Mutating a minibinder against a bacterial CBS domain-containing protein

Target sequence: MKVKEVMRPRADVINADHTVEEAAKMMAKGDYGSLPVEREDKMVGMITDRDIVVRVVARGLDPADTKVSECMTEGINYCYDDDDVAVVGQSMISFKIRRMPVINRSKRLIGMLSLGDIANRAQNKNLSHDILSHVSH

Starting minibinder, 82 residues: DNDMELLGEATKPLSEDGRRFRKSRLYRFKDDDDPDKEYFSLDLDYMERDDNGDAHIVRLFFFERDDEEKARARAREYGVNV

Predicted starting complex, target first:
């Protein structure tokens, strides 16, 4: 089974030059803790709720005056749409990644893969207990 | 459609038996949609060798636009001689 068969082909993204406040509002509205960051239609990083707490709030910075690029995580864990979903799912469990960007070979974001989506597809095929236990939290 | 130039690479063992390792590769390229921009990708592949061959455990990349010095400095942190 390939990642493209399980992934969501749309992903919320935020521009690197937008504010942390805007990123936080998107996370709250979408009920998720991470966003891919783009600039000029290329992935340049990820911003997480932890990044905001530790790098903005804890430092007394104003989220309305702080750019995403100033606090985002630059290294990007990713997969390709033609990757085997079982292999990627096991890696996500091992590294405690709940949502992973799916990119093409030009480093453009083409979707998002979540442990929840993997578990939902696998309800019709005896899914390993490890995947189900991670998504229930 | 993507002309990536490999600037350097390195392999670092991550376990005593050599079954786990990291392959690091620094690429330079231009976007087809923006020929005035130069990009760099430091691709990190964490791998495990088993009886059936090599498998990717985790993929990670760092992307840089127009700042070759920063891209090369980060690549050197991951063992790439550039």
């Amino acid at each position: 089974m390939k990642v493209k068969e399980v992934m969501r082909p749309r992903a919320d993204v935020i521009n690197a030059d937008h504010t942390v406040e805007e990123a936080a509002k998107m996370m709250a509205k979408g009920d998720y803790g991470s966003l891919p960051v783009e600039r000029e239609d290329k992935m340049v990083g990820m911003i997480t709720d932890r990044d905001i707490v530790v790098r903005v709030v804890a430092r007394g910075l104003d989220p309305a005056d702080t750019k995403v690029s100033e606090c985002m995580t630059e290294g990007i864990n990713y997969c390709y749409d033609d990757d085997d979903v079982a292999v990627v799912g096991q890696s996500m469990i091992s590294f405690k990644i709940r949502r992973m960007p799916v990119i093409n070979r030009s480093k453009r974001l083409i979707g998002m893969l979540s442990l929840g989506d993997i578990a939902n597809r696998a309800q019709n095929k005896n899914l390993s207990h490890d995947i189900l236990s991670h998504v229930s939290h | 459609d993507n002309d990536m130039e490999l600037l350097g690479e390195a392999t670092k063992p991550l376990s005593e038996d050599g079954r786990r390792f990291r392959k690091s590769r620094l690429y330079r390229f231009k976007d087809d949609d923006d020929p005035d921009k130069e990009y760099f990708s430091l691709d990190l592949d964490y791998m495990e060798r088993d009886d059936n061959g090599d498998a990717h455990i985790v993929r990670l990349f760092f992307f840089e636009r127009d700042d070759e010095e920063k891209a090369r400095a980060r690549a050197r942190e991951y063992g790439v001689n550039v």

The site centred on a target loop running from Glu74 to Asp83. Around it lay the target's helical Ser91 and Phe95, its strand residues Lys42, Met43 and Ile103, and its charged loop residues Glu40, Lys107 and Arg108. The binder's fourth strand ran along the central loop, with binder Arg59 and Phe61 pairing backbone to backbone with target Tyr78 and Ile76, respectively.

All structures and binding effects were computed, not measured. Each round mutated the template, meaning the best binder so far, and mutations were carried forward only where stated.

Round 1. Asn2Glu changed a binder loop residue that had no lasting contact with the target. The mutation was predicted to be neutral. Glu2 formed a salt bridge with target Lys42, but an ion pair on a presumably mobile chain end may have been worth little.

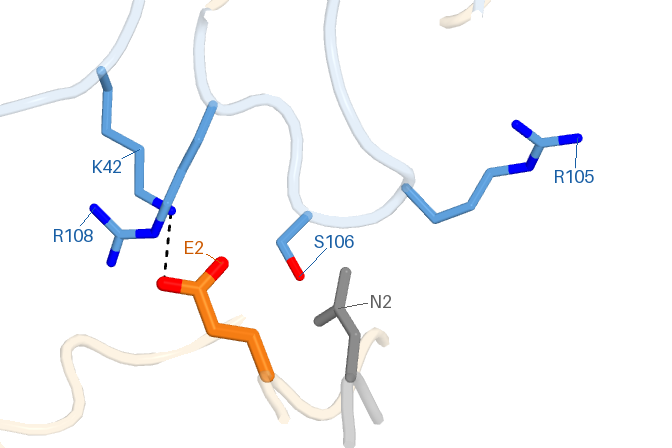
Asn2Glu near target Lys42 and Arg108, with the old side chain in gray, the new one in orange and target residues in blue. Each close-up shows one of several predicted models, with close polar atoms joined by dashes; the description keeps to bonds found in a majority of the models.

Round 2. Arg59Phe replaced a fourth-strand arginine that hydrogen-bonded through its backbone to target Asn77 and Tyr78, lay against Tyr78 and Tyr80, and formed a salt bridge with Asp83. The variant ranked far worse and could not be placed reliably on the target. A rigid, uncharged ring probably could not reproduce arginine's combination of reach, packing and charge.

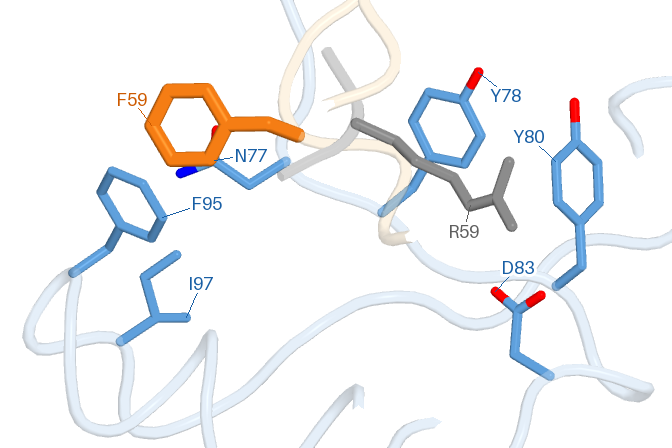
Arg59Phe with target Asn77, Tyr78, Tyr80 and Asp83.

Round 3. Arg59Gln altered the same arginine, while Arg65Phe, further along the strand, replaced the salt-bridge partner of target Glu40. Together they underperformed in silico. The binder shifted, leaving Gln59 hydrogen-bonded to target Asn77 and resting on Phe95, and Phe65 without a steady partner. Losing the ion pairs was a plausible cause, though neither mutation was tested alone.

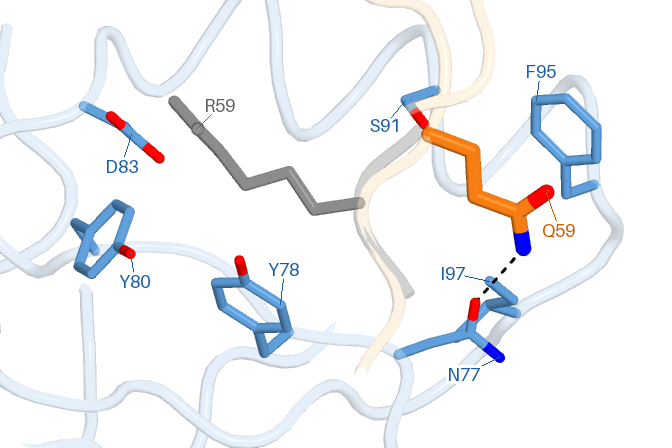
Arg59Gln with target Asn77, Tyr78, Asp83 and Phe95.

Round 4. Arg59Asn shortened the side chain that reached target Asp83, and Lys70Tyr replaced a helix lysine paired with target Glu74. The combination was predicted to be strongly deleterious. No dependable binding geometry emerged, perhaps because both acidic target residues had lost a positive partner.

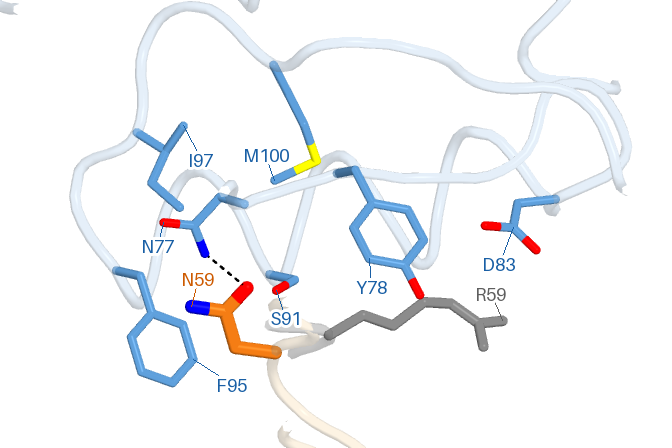
Arg59Asn with target Asn77, Tyr78 and Asp83.

Round 5. Phe62Met exchanged a fourth-strand ring that rested on target Glu74 and Gly75. It outperformed the template in silico by a wide margin and became the new template. Met62 paired its backbone with target Ile76 and packed against Ile76, Tyr78 and Lys107, much as binder Phe61 had done. The strand had in effect slid by one residue: binder Leu60 now paired with target Tyr78, and binder Arg59 moved to target Asn77 and Phe95. Flexible methionine probably fitted this largely hydrophobic patch well enough to favor the new alignment, or register.

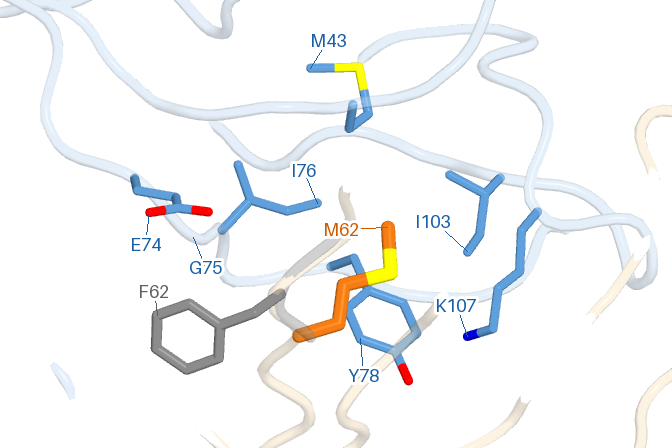
Phe62Met with target Glu74, Gly75, Ile76, Tyr78 and Lys107.

Round 6. Lys37Tyr replaced a binder loop lysine that formed a salt bridge with target Glu40. This was expected to reduce affinity sharply. Tyr37 found no stable contact, binder Tyr39 lost its hydrogen bond to target Glu40, and the binder moved, regaining some of its starting contacts. The lysine's charge may have helped hold the new arrangement.

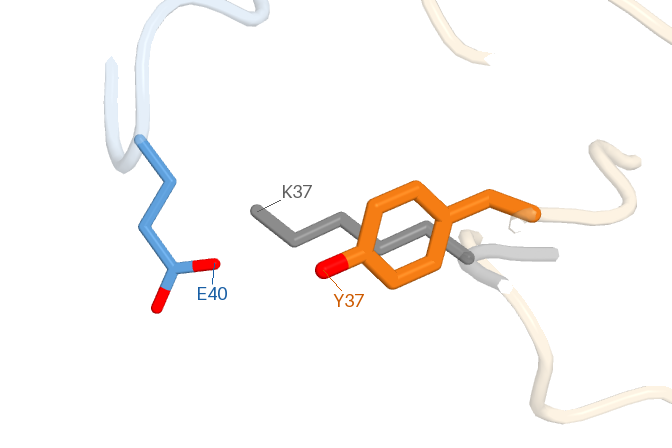
Lys37Tyr with target Glu40.

Round 7. Asp31Gln and Asp32Gln neutralized two binder loop residues, each in a salt bridge with target Arg108. The double mutant ranked far worse, and its position on the target was uncertain. Glutamine can hydrogen-bond but cannot balance a charge, so the loop probably needed acidity here. The share of each aspartate was not resolved.

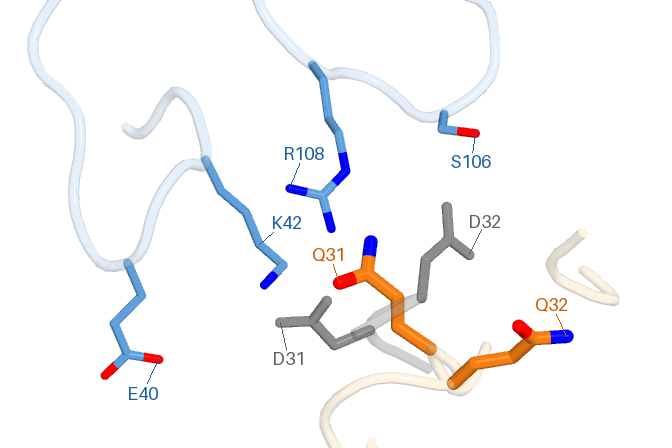
Asp31Gln and Asp32Gln with target Lys42, Ser106 and Arg108.

Round 8. Phe61Val shrank a fourth-strand residue lying over target Gly75, Ile76 and Asn77, and Arg65Ile replaced an arginine now paired with target Glu74. The pair was predicted to be deleterious. Val61 still met target Gly75 and Asn77, but neither it nor binder Met62 packed against Ile76 any longer, and Ile65 had no lasting contact. Thinner packing, the missing salt bridge or both could have been responsible.

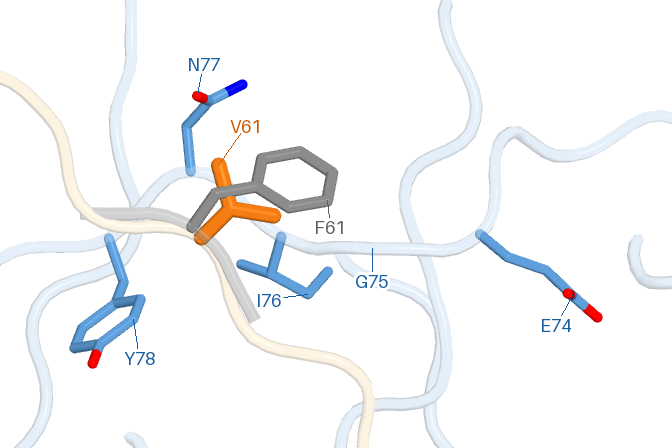
Phe61Val with target Gly75, Ile76 and Asn77.

Round 9. Asp43Leu, in the binder's third strand, replaced the salt-bridge partner of target Lys107. It underperformed heavily in silico, giving no trustworthy model of the complex. Since leucine has a roughly similar shape but no charge, the carboxylate was probably what mattered.

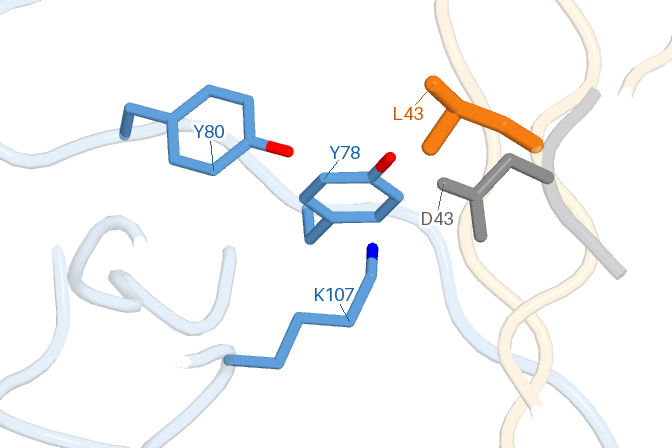
Asp43Leu overlaid on the template's pose, with target Tyr78, Tyr80 and Lys107.

Round 10. Arg59Lys changed the binder residue that now hydrogen-bonded to target Asn77 and leaned on Phe95. The variant ranked about level with the template. Lys59 kept the packing but not the hydrogen bond, and binder Tyr39 lost its bond to target Glu40. A long, positive side chain seemed sufficient in this register.

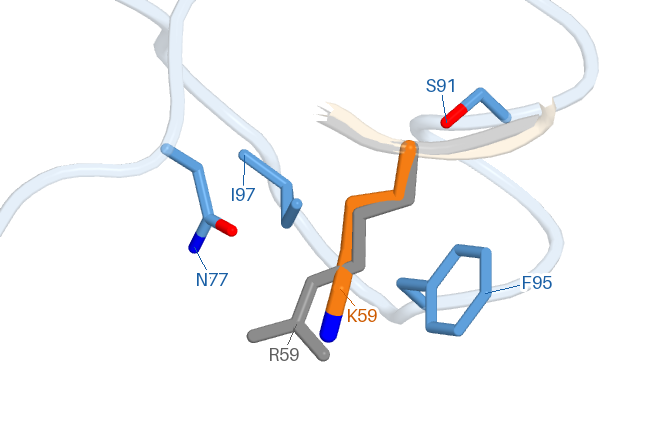
Arg59Lys with target Asn77 and Phe95.

Round 11. Ser41Val altered a third-strand residue that only grazed target Lys107, and Arg59Met removed the charge beside target Asn77 and Phe95. A large loss of affinity was predicted, and the binder had no well-defined placement. The contrast with lysine suggested a need for charge or polarity at position 59, but the valine could equally have caused the loss.

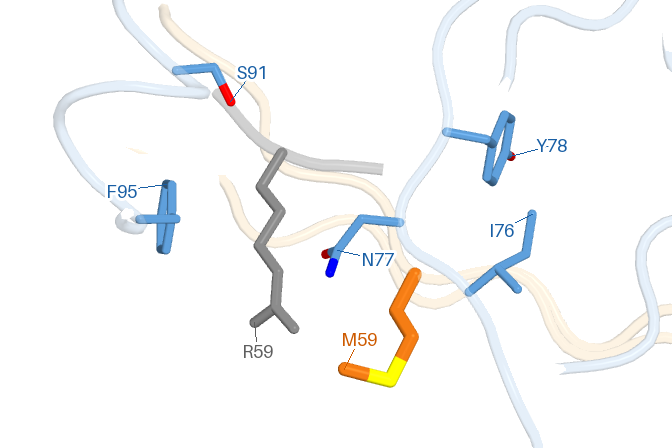
Arg59Met overlaid on the template's pose, with target Asn77, Ser91 and Phe95.

Round 12. Met62Tyr put a ring at the binder position packed against target Ile76, Tyr78 and Lys107, while Phe63Asn took one away from target Glu74 and Gly75. The result ranked far worse. Tyr62 sat on target Glu74 and Gly75, as Phe62 once had, and Asn63 hydrogen-bonded to the backbone of target Met43. This return to the starting register suggested that aromatic rings at position 62 suited the methionine's site poorly, although Phe63Asn may have contributed.

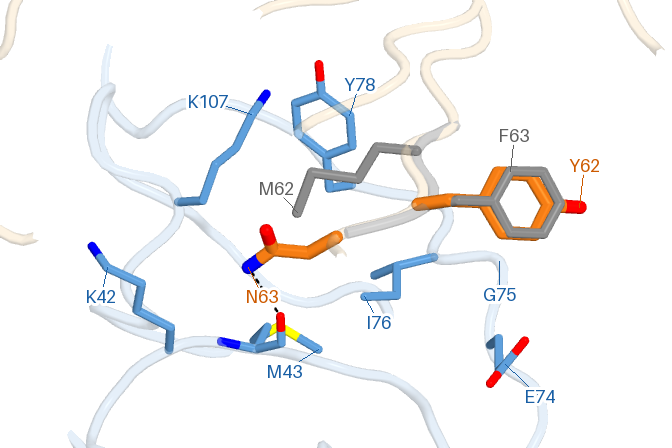
Met62Tyr and Phe63Asn with target Met43, Glu74, Gly75 and Ile76.

Round 13. Leu60Arg replaced a leucine that paired with the backbone of target Tyr78 and lay against Tyr78 and Tyr80, and Phe63Tyr added a hydroxyl to the ring on target Glu74 and Gly75. The pair was expected to enhance affinity, and both mutations entered the template. Arg60 kept the leucine's contacts and added a salt bridge to target Asp83, despite the like charge of target Arg105 nearby. This restored the arrangement first made by binder Arg59. Since Tyr63 gained no contacts, the salt bridge was the likelier explanation, though it was not isolated.

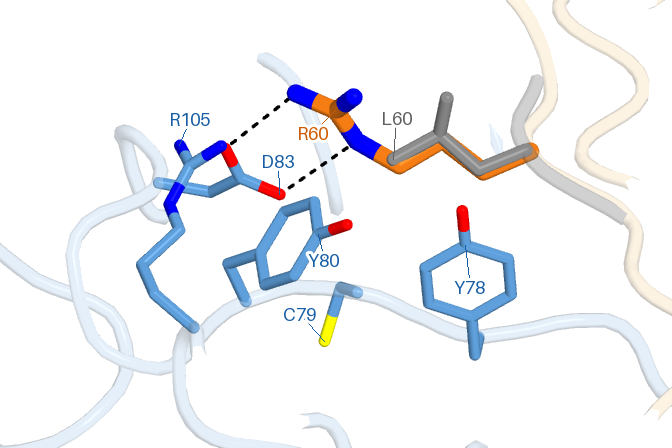
Leu60Arg with target Tyr78, Tyr80, Asp83 and Arg105.

Round 14. Lys37Tyr again replaced the partner of target Glu40, this time with Val58His, at a fourth-strand residue that touched target Phe95 and bonded through its backbone to Ser91. The variant underperformed badly in silico. His58 retained both contacts, whereas Tyr37 merely brushed target Lys42. In light of round 6, the lost salt bridge was the more probable cause.

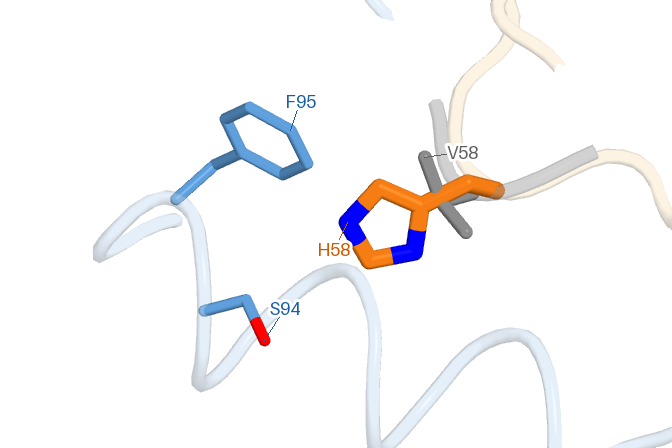
Val58His with target Ser94 and Phe95.

Round 15. Asp1Ser changed the binder's first residue, which had no steady target contact, and Arg65Tyr replaced an arginine paired with target Glu74. The predicted effect was neutral. Ser1 remained free and Tyr65 only skimmed target Glu74. That salt bridge therefore looked dispensable, which cast more suspicion on Phe61Val in round 8.

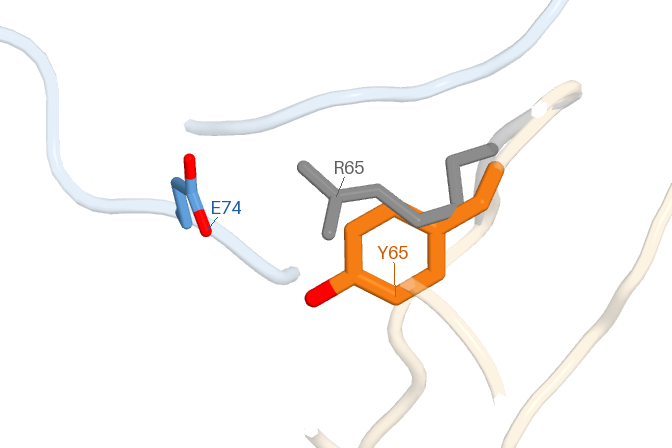
Arg65Tyr with target Glu74.

Round 16. Asp1Ser, at the free chain end, was combined with Glu64Met, at a fourth-strand position resting against target Lys42. This was predicted to be beneficial, and both mutations were carried forward. Ser1 still made no steady contact, but Met64 packed against target Lys42 and Lys107, the latter no longer touched by binder Met62. Binder Phe29 and Asp31 also gained contacts with target Lys42, and binder Asp32 with target Ser106. Methionine lying along the lysines' hydrocarbon stems plausibly explained the gain, although it was never tested without Ser1.

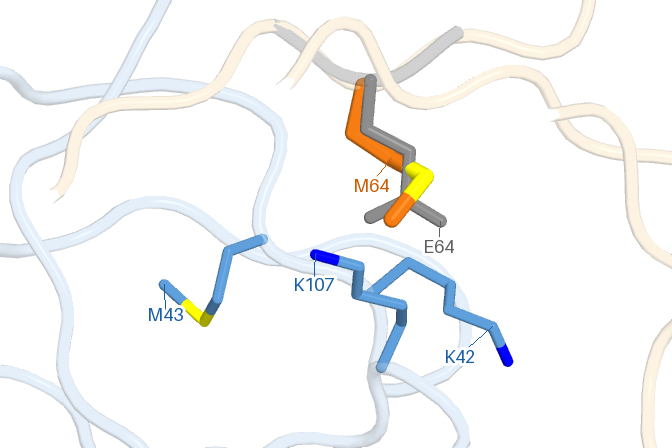
Glu64Met with target Lys42, Met43 and Lys107.

Round 17. Asp43Pro replaced the binder's partner for target Lys107, and Met62Val shortened the side chain now nestled among target Met43, Ile76, Tyr78 and Ile103. The design ranked far worse, with no reliable bound arrangement. Proline removed a charge and may have distorted the third strand, while valine probably lacked methionine's reach. Either might have sufficed.

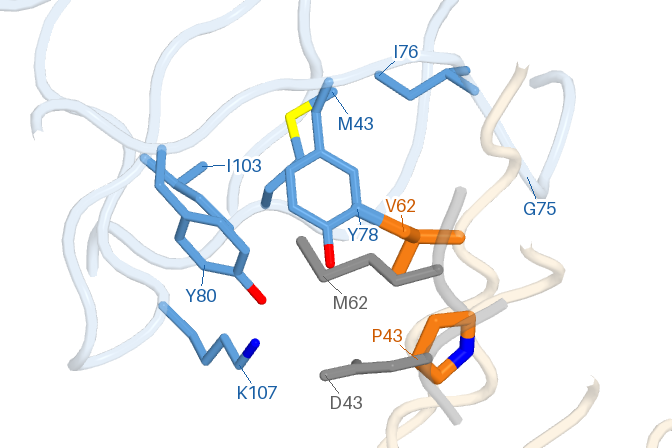
Met62Val and Asp43Pro with target Met43, Ile76, Tyr78, Ile103 and Lys107.

Round 18. Asp45Trp enlarged a third-strand residue in marginal contact with target Tyr78. The mutation was expected to reduce affinity. Trp45 touched that tyrosine just as lightly, so its bulk added no evident packing. The contacts did not explain the decline.

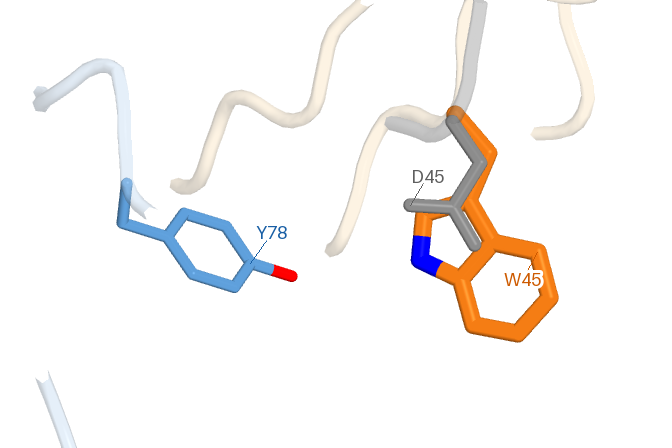
Asp45Trp with target Tyr78.

Round 19. Asp43Lys reversed the charge facing target Lys107, and Arg60Leu removed the arginine spanning target Tyr78, Tyr80 and Asp83. Together they were predicted to be highly deleterious. The binder shifted: Lys43 had no stable partner, Leu60 moved to target Val87 and Ser91, and the loop salt bridges to target Glu40 and Lys42 were lost. Because leucine had occupied position 60 in earlier templates, charge repulsion at binder position 43 was the likelier cause of the displacement.

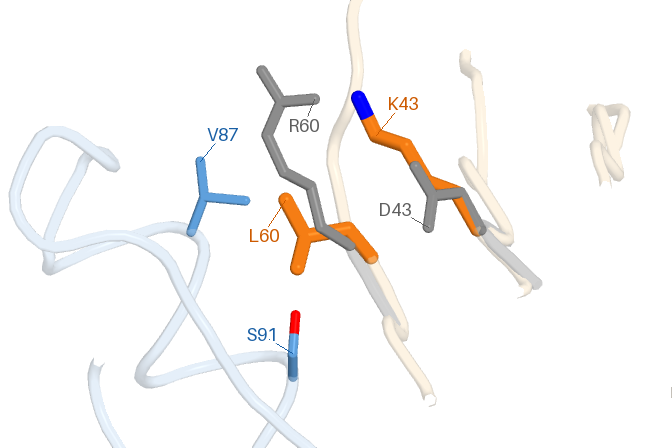
Arg60Leu and Asp43Lys with target Val87 and Ser91, the template overlaid on the variant's pose.

The best design overall came from round 16 and carried Asp1Ser, Leu60Arg, Phe62Met, Phe63Tyr and Glu64Met. It ranked far better than the starting binder, and its interface was predicted with confidence.

Final sequence: SNDMELLGEATKPLSEDGRRFRKSRLYRFKDDDDPDKEYFSLDLDYMERDDNGDAHIVRRFMYMRDDEEKARARAREYGVNV

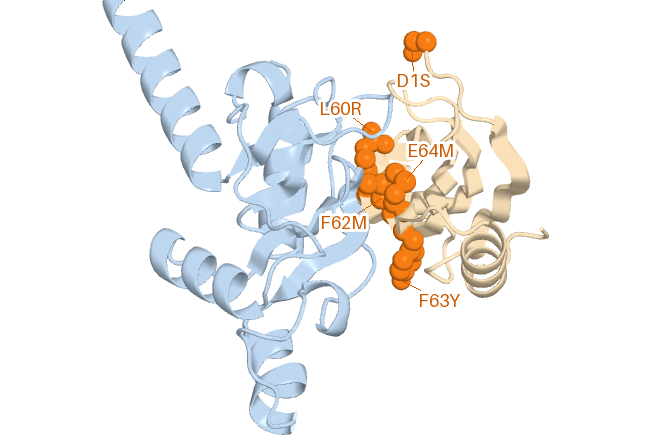
The final complex, with the target in pale blue, the binder in pale orange and side chains that differ from the start as orange spheres.

Against this target, the predictions favored a binder strand paired through its backbone with target Tyr78 and Ile76 at positions 60 and 62. They preferred flexible, hydrophobic methionine at 62, and an arginine at 60 that could lie across the target's tyrosines and reach its Asp83. The best-ranked designs also had a long, positive side chain at 59, aromatic rings at 61 and 63, and finally methionine at 64, though much of this evidence came from paired mutations. Around the strand, the predictions favored complementary charges: binder Lys37 for target Glu40, binder Asp43 for target Lys107, and an acidic binder loop at 31 to 33 for target Arg108 and Lys42.

Variants that removed or reversed those charges ranked far worse, as did those putting a ring or a short branched residue in place of Met62. Extra bulk at binder position 45 was also disfavored, while gaining a salt bridge at 2 or giving one up for tyrosine at 65 made little predicted difference. Because the strand could slide, the preferred side chain at each position appeared to depend on which target residues it actually faced.